# Reshaping an antibody against the MANSC domain of Kunitz-type protease inhibitor 1

The target was the MANSC domain of human Kunitz-type protease inhibitor 1. The site spanned several beta strands, a short helix and neighbouring loops, mixing hydrophobic side chains with polar and charged ones.

Target sequence: GVPGFVLDTNASVSNGATFLESPTVRRGWDCVRACCTTQNCNLALVELQPDRGEDAIAACFLINCLYEQNFVCKFAPREGFINY

Starting antibody Fv: VH: QVELVQSGAEVKKPGESLKISCKGSGYNFAFESIGWVRQAPGKGLEWMGEIDFHYGTTEYSPSFQGQVTISADKSISTAYLQWSSLKASDTAMYYCARTWRINRITDYWGQGTLVTVSS VL: DIALTQPASVSGSPGQSITISCTGTSSDVGRYDTISWYQQHPGKAPKLMIYEVSSRSSGVSNRFSGSKSGNTASLTISGLQAEDEADYYCSSYVDSLRIHVFGGGTKLTVL

Predicted complex (target, then binder):
Amino acid sequence: GVPGFVLDTNASVSNGATFLESPTVRRGWDCVRACCTTQNCNLALVELQPDRGEDAIAACFLINCLYEQNFVCKFAPREGFINY
Amino acid sequence: QVELVQSGAEVKKPGESLKISCKGSGYNFAFESIGWVRQAPGKGLEWMGEIDFHYGTTEYSPSFQGQVTISADKSISTAYLQWSSLKASDTAMYYCARTWRINRITDYWGQGTLVTVSS
Amino acid sequence: DIALTQPASVSGSPGQSITISCTGTSSDVGRYDTISWYQQHPGKAPKLMIYEVSSRSSGVSNRFSGSKSGNTASLTISGLQAEDEADYYCSSYVDSLRIHVFGGGTKLTVL
Repeated sequence: GVPGFVLDTNASVSNGATFLESPTVRRGWDCVRACCTTQNCNLALVELQPDRGEDAIAACFLINCLYEQNFVCKFAPREGFINY
Repeated sequence: QVELVQSGAEVKKPGESLKISCKGSGYNFAFESIGWVRQAPGKGLEWMGEIDFHYGTTEYSPSFQGQVTISADKSISTAYLQWSSLKASDTAMYYCARTWRINRITDYWGQGTLVTVSS
Repeated sequence: DIALTQPASVSGSPGQSITISCTGTSSDVGRYDTISWYQQHPGKAPKLMIYEVSSRSSGVSNRFSGSKSGNTASLTISGLQAEDEADYYCSSYVDSLRIHVFGGGTKLTVL
């Protein structure tokens, strides 16, 4: 996973990204697995809880960053997220 | 293509209850929250709180906790701000605004609802 | 207690550049990369101009730029035009408290 970046939602949606689902899962791996079983998912964005550990995450966002076969998502620096 | 349409202006007396609404179109509750912002006449913007339907939670500014209730009805894409007992100091313009759950940016605002509370 | 401090007013002549500051008081503005700037004309809803410190919202002129140094964020407007006369607010998301905070606002007068 790639830490230290959050999705720029405004730019990404403008470029054609699709927001798929935000399942309630407990761990970062569970978020990745949900992306693997969700049609068109190619980004699993995990928000970490500040008090430690990939054991419990604050949120899981499943996103399709492909538009007309191009990766269109944009990112901004922000601690507390991991991108898969 | 997001639209947030707020209910019309209100004129009330102190002690009365009130519930104002913010109806959205073109947005996805799983990725978006609705916040409420107060602006007293001639004053600045004050964030009151927001509702996140995905987790079923509301967040309130410490200044407004216990003073108002924020709620929503997902089936009609509508958020609400309500008072059980209005005060004259509640006279203000009230905006609803969309905040992205992912990065917490507030990027679209309703037209505002003017609430006037006077004896 | 989290507060964002802005000057009450700034003024400039058409064609000049001006800068509006936004300084955190009890929380380090440098720790929160969600600084946004809003423009509000009289009687209108606020409009997002800058987000994530320096990113321009769609359709916003490149005369508007944002930056941050330490606990102070800055909005710079170059080539001032009469239409820029408005109130400007900074805001930040305070992740530890899960709340948003607005600055007190700055009235920009053009000439």

Antibody residues carry HC or LC for heavy or light chain, and unlabelled residues belong to the target. Numbering runs sequentially along each chain. Every structure and binding outcome here came from computation rather than experiment.

At the start, HC Phe31, HC Trp100 and HC Ile102 covered a patch around Leu7, Phe19 and Phe61, while the light chain reached Asp8 and Arg78. Each round, a script made swaps in the working design, the best version so far.

## Round 1: LC threonine 34 to tyrosine, LC tyrosine 51 to isoleucine

With these swaps in place, predicted binding was far weaker than at the start. LC Tyr51, a framework residue, had hydrogen-bonded to Asp8 and rested against Asp8 and Asn10, while LC Thr34 in CDR-L1 had only grazed Arg78. The variant could not be placed reliably. Isoleucine lacks tyrosine's ring and hydroxyl, a plausible cause, though either swap could have contributed.

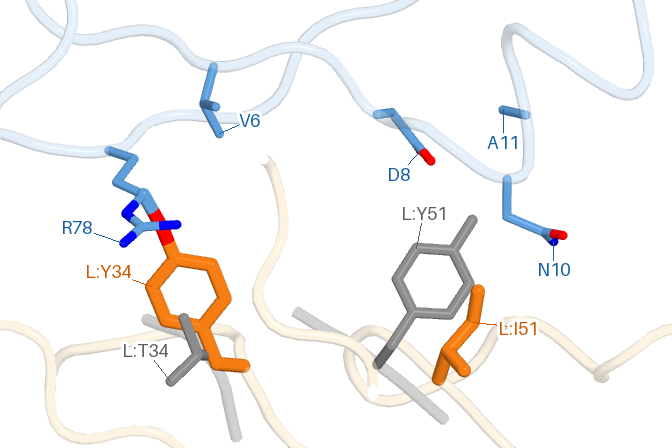
LC tyrosine 51 to isoleucine and LC threonine 34 to tyrosine, with old side chains gray, new ones orange, and target residues including Asp8, Asn10 and Arg78 blue. Here and below, any dashes link polar atoms that lie close in one sampled model; only those that persist from model to model count as bonds in the text.

## Round 2: HC histidine 54 to lysine, HC isoleucine 102 to glutamate

This pair was expected to lower affinity sharply, and no dependable pose emerged. HC His54 in CDR-H2 had hydrogen-bonded to the Ser22 backbone, and HC Ile102 in CDR-H3 had nestled against Leu7, Thr9 and Phe61. Burying a charge in that largely hydrophobic spot was probably costly.

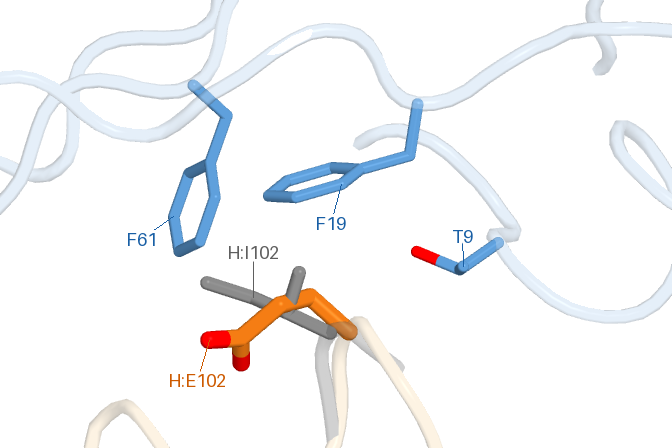
HC isoleucine 102 to glutamate near Thr9, Phe19 and Phe61, with the old binder laid onto the new pose.

## Round 3: HC alanine 30 to histidine, HC isoleucine 102 to phenylalanine

After these swaps, the binder showed a loss in predicted affinity. In CDR-H1, HC Ala30 had skimmed Ser22, whereas histidine leaned on Phe19. HC Phe102 kept Leu7 and Phe61 and reached Leu45, Phe81 and Arg78, but HC Phe31 left Leu20, Glu21 and Phe61 for other partners. The added bulk may have displaced a better fit.

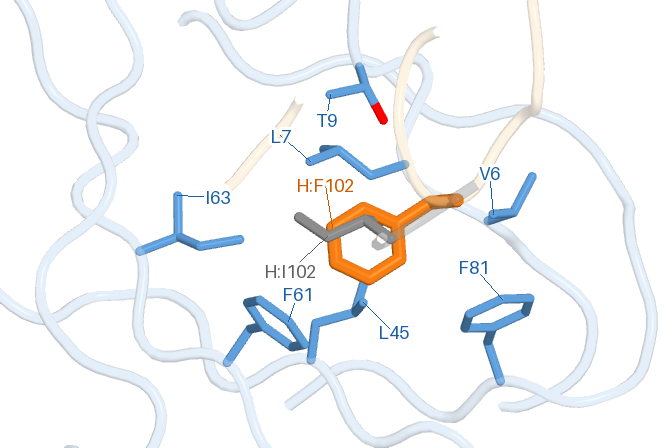
HC isoleucine 102 to phenylalanine among Leu7, Leu45, Phe61 and Phe81.

## Round 4: HC arginine 104 to tyrosine, LC tyrosine 51 to valine

Here the swaps lowered modelled binding steeply and left the pose uncertain. HC Arg104 in CDR-H3 had hardly met Glu47, so suspicion fell again on losing LC Tyr51 and its hold on Asp8 and Asn10.

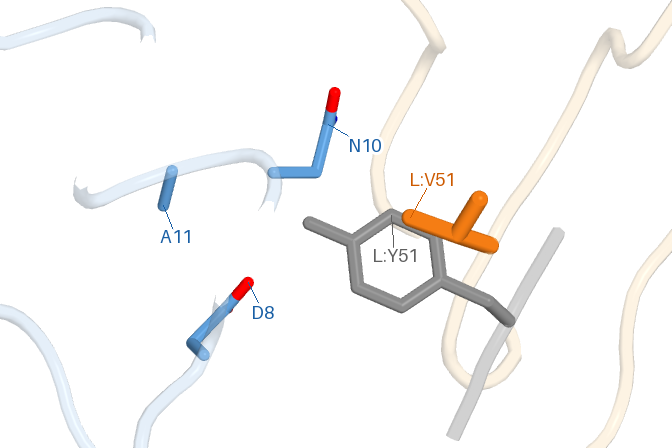
LC tyrosine 51 to valine beside Asp8, Asn10 and Ala11.

## Round 5: HC tyrosine 55 to valine

The swap left predicted binding essentially unchanged and was not kept. HC Tyr55 in CDR-H2 had hydrogen-bonded to the Ala58 backbone, while valine made no lasting contact, suggesting that the bond contributed little.

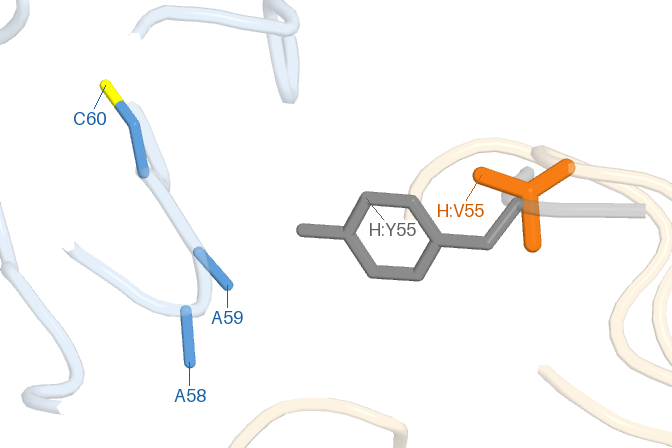
HC tyrosine 55 to valine near Ala58, Ala59 and Cys60.

## Round 6: LC tyrosine 51 to glycine

The binder changed at this position alone, and its computed affinity fell a long way. Glycine left no side chain to meet Asp8 or Asn10, and no trustworthy pose was found. Removing this tyrosine was enough to produce a drop like those in rounds 1 and 4.

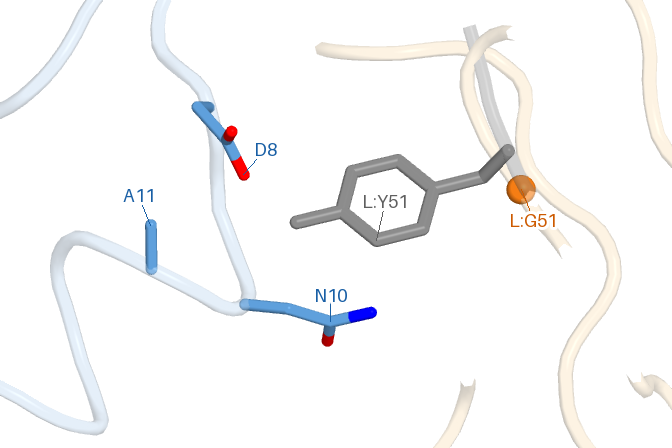
LC tyrosine 51 to glycine beside Asp8, Asn10 and Ala11.

## Round 7: HC tyrosine 55 to arginine, LC aspartate 33 to isoleucine

With both in place, predicted binding was about the same, so the starting design stayed. HC Arg55 preserved the bond to the Ala58 backbone. In CDR-L1, LC Ile33 gave up faint contacts with Pro77 and Arg78, while LC Tyr32 gained a hydrogen bond to Arg78.

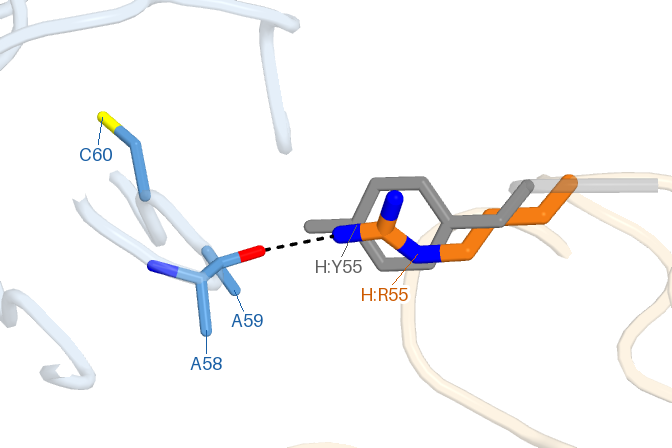
HC tyrosine 55 to arginine near Ala58, Ala59 and Cys60.

## Round 8: HC asparagine 103 to aspartate

This CDR-H3 swap was expected to raise affinity slightly, and it entered the working design. Aspartate kept the contacts with Val6, Thr9 and Arg78 but exchanged a hydrogen bond to the Leu7 backbone for one to the Thr9 backbone. LC Tyr51 also gained a bond to Asn10. Carboxylates suit the exposed amides at a helix's start, which may have outweighed repulsion from nearby Asp8.

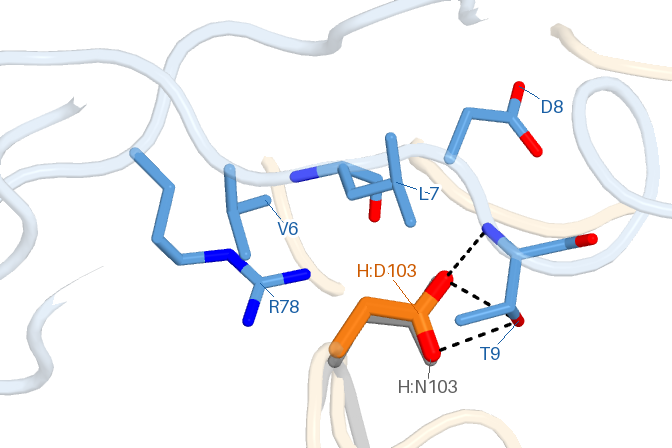
HC asparagine 103 to aspartate among Val6, Leu7, Asp8, Thr9 and Arg78.

## Round 9: HC aspartate 103 to asparagine, LC glutamate 52 to tyrosine

After these swaps, the binder showed a large predicted loss in affinity and had no reliable pose. The first merely undid a slight gain, which pointed to the second. LC Glu52 in CDR-L2 had lain against Ala76 and formed a salt bridge with Arg78, a pairing that neutral tyrosine cannot supply.

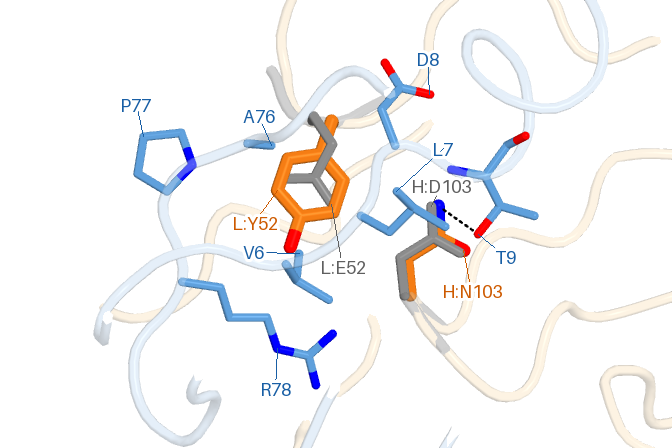
HC aspartate 103 to asparagine and LC glutamate 52 to tyrosine, with Thr9, Ala76 and Arg78.

## Round 10: HC histidine 54 to arginine, HC tyrosine 55 to arginine

Here two arginines kept modelled binding steady, and neither was retained. HC Arg54 preserved the Ser22 contacts and added Pro23 and Thr24, while HC Arg55 formed a salt bridge with Glu47. LC Tyr51 lost its bond to Asn10. Polar contacts must repay the cost of shedding water, perhaps why the new ones brought no net benefit.

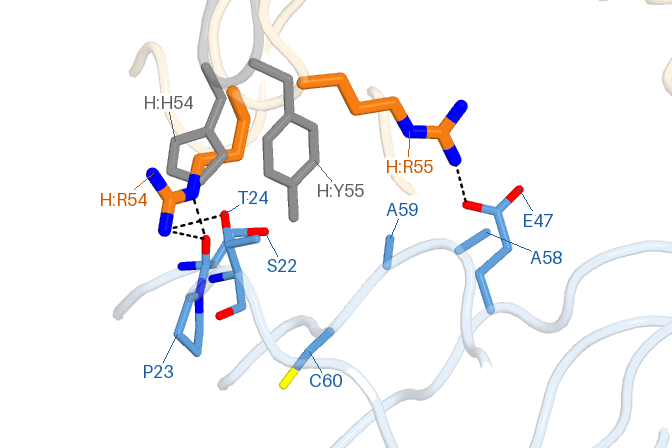
HC histidine 54 and HC tyrosine 55 to arginine, with Ser22, Pro23, Thr24 and Glu47.

## Round 11: HC alanine 30 to lysine, LC aspartate 33 to asparagine

These swaps strengthened predicted binding, and both were carried forward. Where alanine had only brushed Ser22 and Phe61, the long, positive HC Lys30 formed a salt bridge with Glu21. LC position 33 remained in marginal contact with Pro77. The bridge was the likelier explanation, although the swaps were not tested separately.

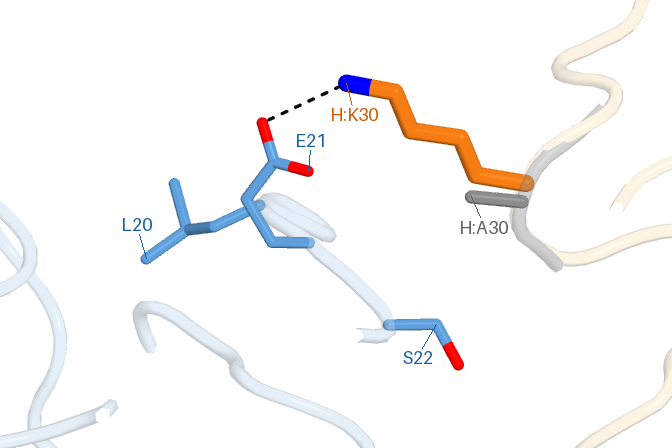
HC alanine 30 to lysine beside Leu20, Glu21 and Ser22.

## Round 12: HC phenylalanine 29 to isoleucine

The binder took a smaller side chain in CDR-H1, and its computed affinity held steady. Neither residue consistently touched the target. Nearby HC Tyr27 gained contacts with Val13, Ala17 and Phe19 without evident benefit, and the swap was dropped.

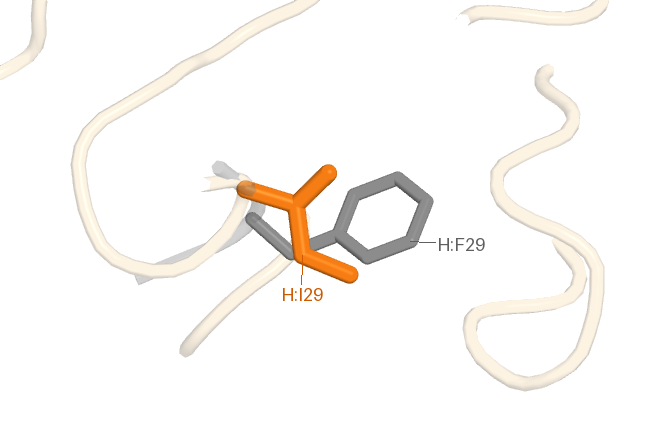
HC phenylalanine 29 to isoleucine, with no target residue close enough to draw.

## Round 13: HC glutamate 32 to valine, LC serine 55 to lysine

With this pair in place, predicted binding was slightly stronger, and both joined the working design. LC Ser55 in CDR-L2 had scarcely reached Asp8, but lysine formed a salt bridge with it and hydrogen-bonded to the Phe75 backbone. LC Ser57 gained a bond to Asn10. HC position 32 made no stable contact either way, so the charge pairing offered the more visible, though unproven, explanation.

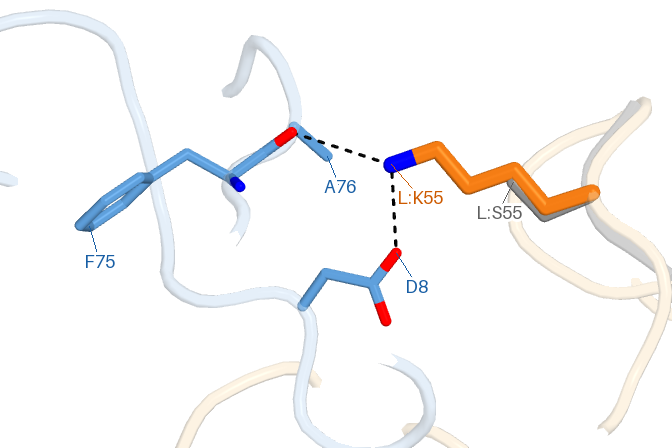
LC serine 55 to lysine with Asp8, Phe75 and Ala76.

## Round 14: HC histidine 54 to tyrosine, HC arginine 101 to tyrosine

The two tyrosines were expected to lower affinity greatly. HC Arg101 in CDR-H3 had hydrogen-bonded to Ser22 and lain against Phe61, and tyrosine kept only the latter contact. HC Tyr54 added Phe19 and Glu21, but the pose shifted and the bridge from HC Lys30 to Glu21 disappeared. The new contacts apparently could not offset those losses.

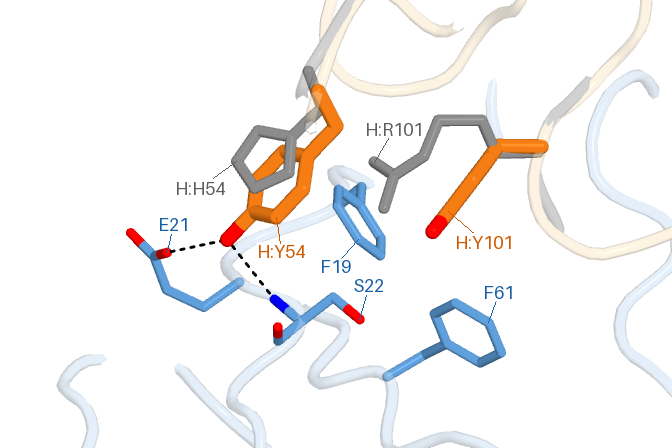
HC histidine 54 and HC arginine 101 to tyrosine near Phe19, Glu21, Ser22 and Phe61, with the old binder laid onto the new pose.

## Round 15: HC serine 33 to leucine, HC tyrosine 55 to arginine

After these swaps, the binder showed a gain in predicted affinity, and both were kept. The contacts did not explain it: HC position 33 in CDR-H1 had no regular target partner before or after, and HC Arg55 bonded to the Ala58 backbone as tyrosine had. Since earlier pairs containing that arginine were neutral, leucine may have helped indirectly by supporting the loops.

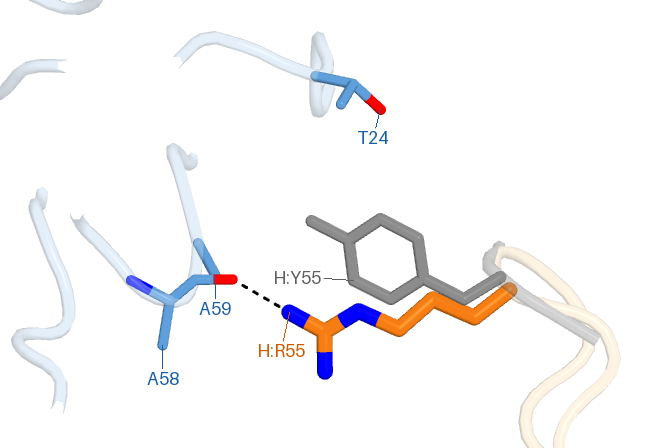
HC tyrosine 55 to arginine near Thr24, Ala58 and Ala59.

## Round 16: HC threonine 99 to isoleucine, HC arginine 101 to tyrosine

Here two CDR-H3 swaps lowered modelled binding severely. HC position 99 had no persistent target contact in either form. HC Tyr101 stayed on Phe61 but traded Ser22 for Glu47 and Ala59, while HC Ile102 lost Phe19. A rigid, neutral ring seemed a poor substitute for flexible, positive arginine.

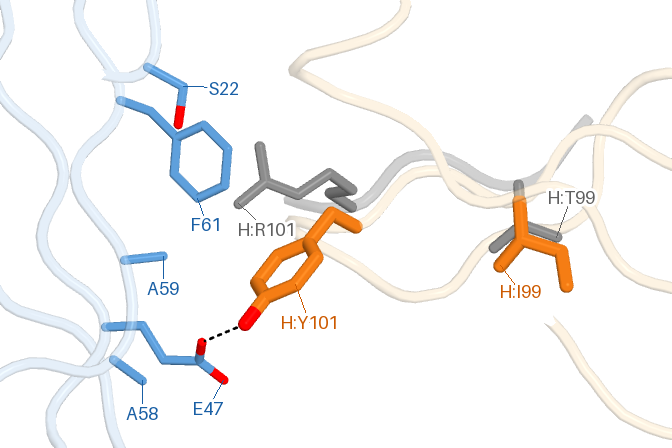
HC arginine 101 to tyrosine and HC threonine 99 to isoleucine, with Ser22, Glu47, Ala59 and Phe61.

## Round 17: HC phenylalanine 31 to tryptophan, LC serine 58 to glutamine

This pair weakened predicted binding. HC Trp31 kept phenylalanine's partners and added Ser22, but HC His54 lost Ser22 and HC Asn28 lost its bond to the Phe19 backbone, suggesting crowding. In CDR-L2, LC position 58 exchanged its backbone bond with Asn10 for a side-chain bond with Ser14. Either change could have mattered.

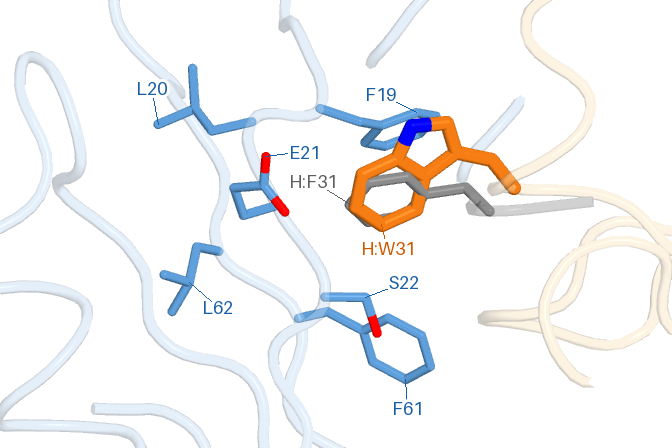
HC phenylalanine 31 to tryptophan among Phe19, Leu20, Glu21, Ser22 and Phe61.

## Round 18: HC aspartate 103 to serine

The binder was modified by this swap alone, and its expected affinity fell sharply. Serine retained hydrogen bonds with the Thr9 side chain and Arg78 but lost Val6 and the Thr9 backbone. LC Ser57 and LC Ser58 also let go of Asn10. Serine was probably too short, and relief from the like charge of Asp8 did not compensate.

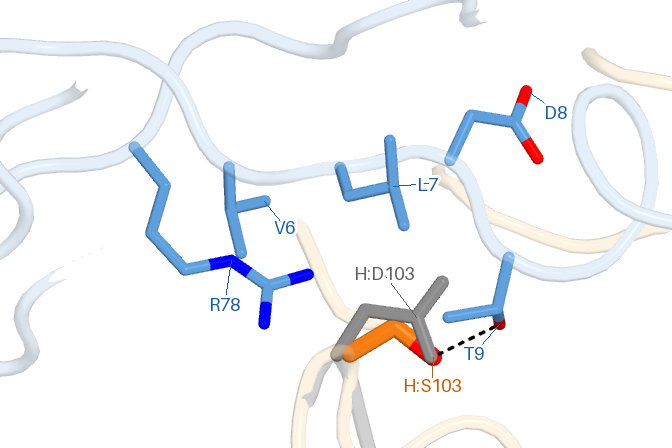
HC aspartate 103 to serine among Val6, Asp8, Thr9 and Arg78.

## Round 19: HC lysine 30 to alanine, HC arginine 101 to tyrosine

With these swaps in place, predicted binding was far weaker than for the working design. Alanine removed the Glu21 salt bridge, and HC Tyr101 again left Ser22 for Glu47 and Ala59. Every variant carrying this tyrosine fared badly, which implicated it, although it was never tried alone.

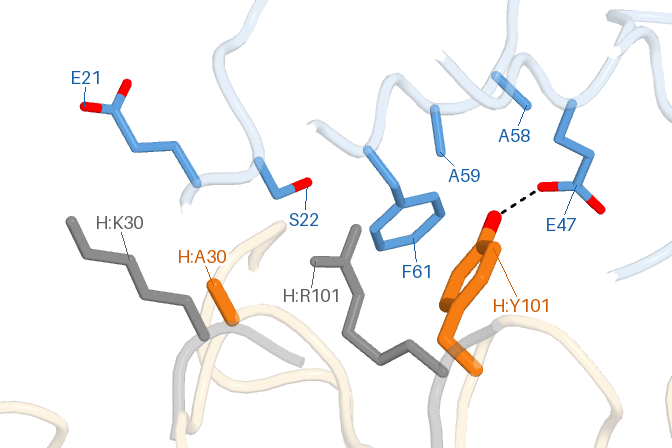
HC arginine 101 to tyrosine and HC lysine 30 to alanine, with Glu21, Ser22, Glu47 and Phe61.

## The final design

The best design came from round 15, with a confidently modelled interface and far stronger predicted binding than the start. It carried HC Lys30, HC Val32, HC Leu33, HC Arg55, HC Asp103, LC Asn33 and LC Lys55.

Final sequence: VH: QVELVQSGAEVKKPGESLKISCKGSGYNFKFVLIGWVRQAPGKGLEWMGEIDFHRGTTEYSPSFQGQVTISADKSISTAYLQWSSLKASDTAMYYCARTWRIDRITDYWGQGTLVTVSS VL: DIALTQPASVSGSPGQSITISCTGTSSDVGRYNTISWYQQHPGKAPKLMIYEVSKRSSGVSNRFSGSKSGNTASLTISGLQAEDEADYYCSSYVDSLRIHVFGGGTKLTVL

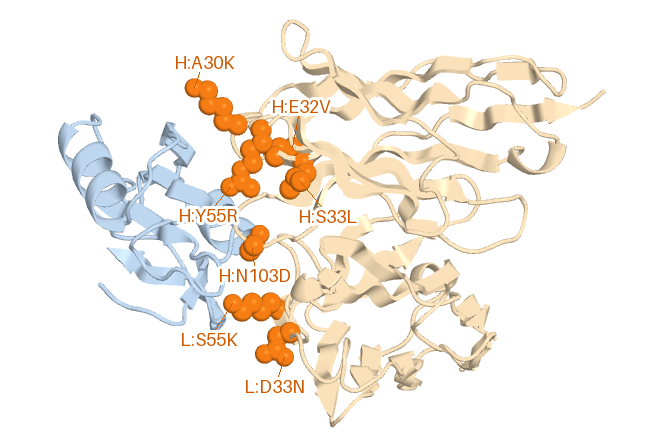
The whole final complex, with the target pale blue, the binder pale orange and side chains that differ from the start as orange spheres.

## What this target wants from a binder

The predictions favored a snug hydrophobic centre, with HC Phe31, HC Trp100 and HC Ile102 covering Leu7, Phe19 and Phe61. Variants with larger rings at HC 31 or HC 102, or an acid at HC 102, did worse, though each carried a second swap.

Around that centre, they favored tyrosine at LC 51 against Asp8 and Asn10, glutamate at LC 52 against Arg78, and aspartate at HC 103 against Thr9, with asparagine close behind. Arginine at HC 101 appeared to suit Ser22 and Phe61. Lysines at HC 30 and LC 55, facing Glu21 and Asp8, both accompanied gains, while HC 55 tolerated quite different side chains.

The changes the predictions most clearly disfavored were replacing LC Tyr51 with a small or aliphatic residue, shortening HC Asp103 to serine, and putting tyrosine in place of the charged residues at LC 52 or HC 101.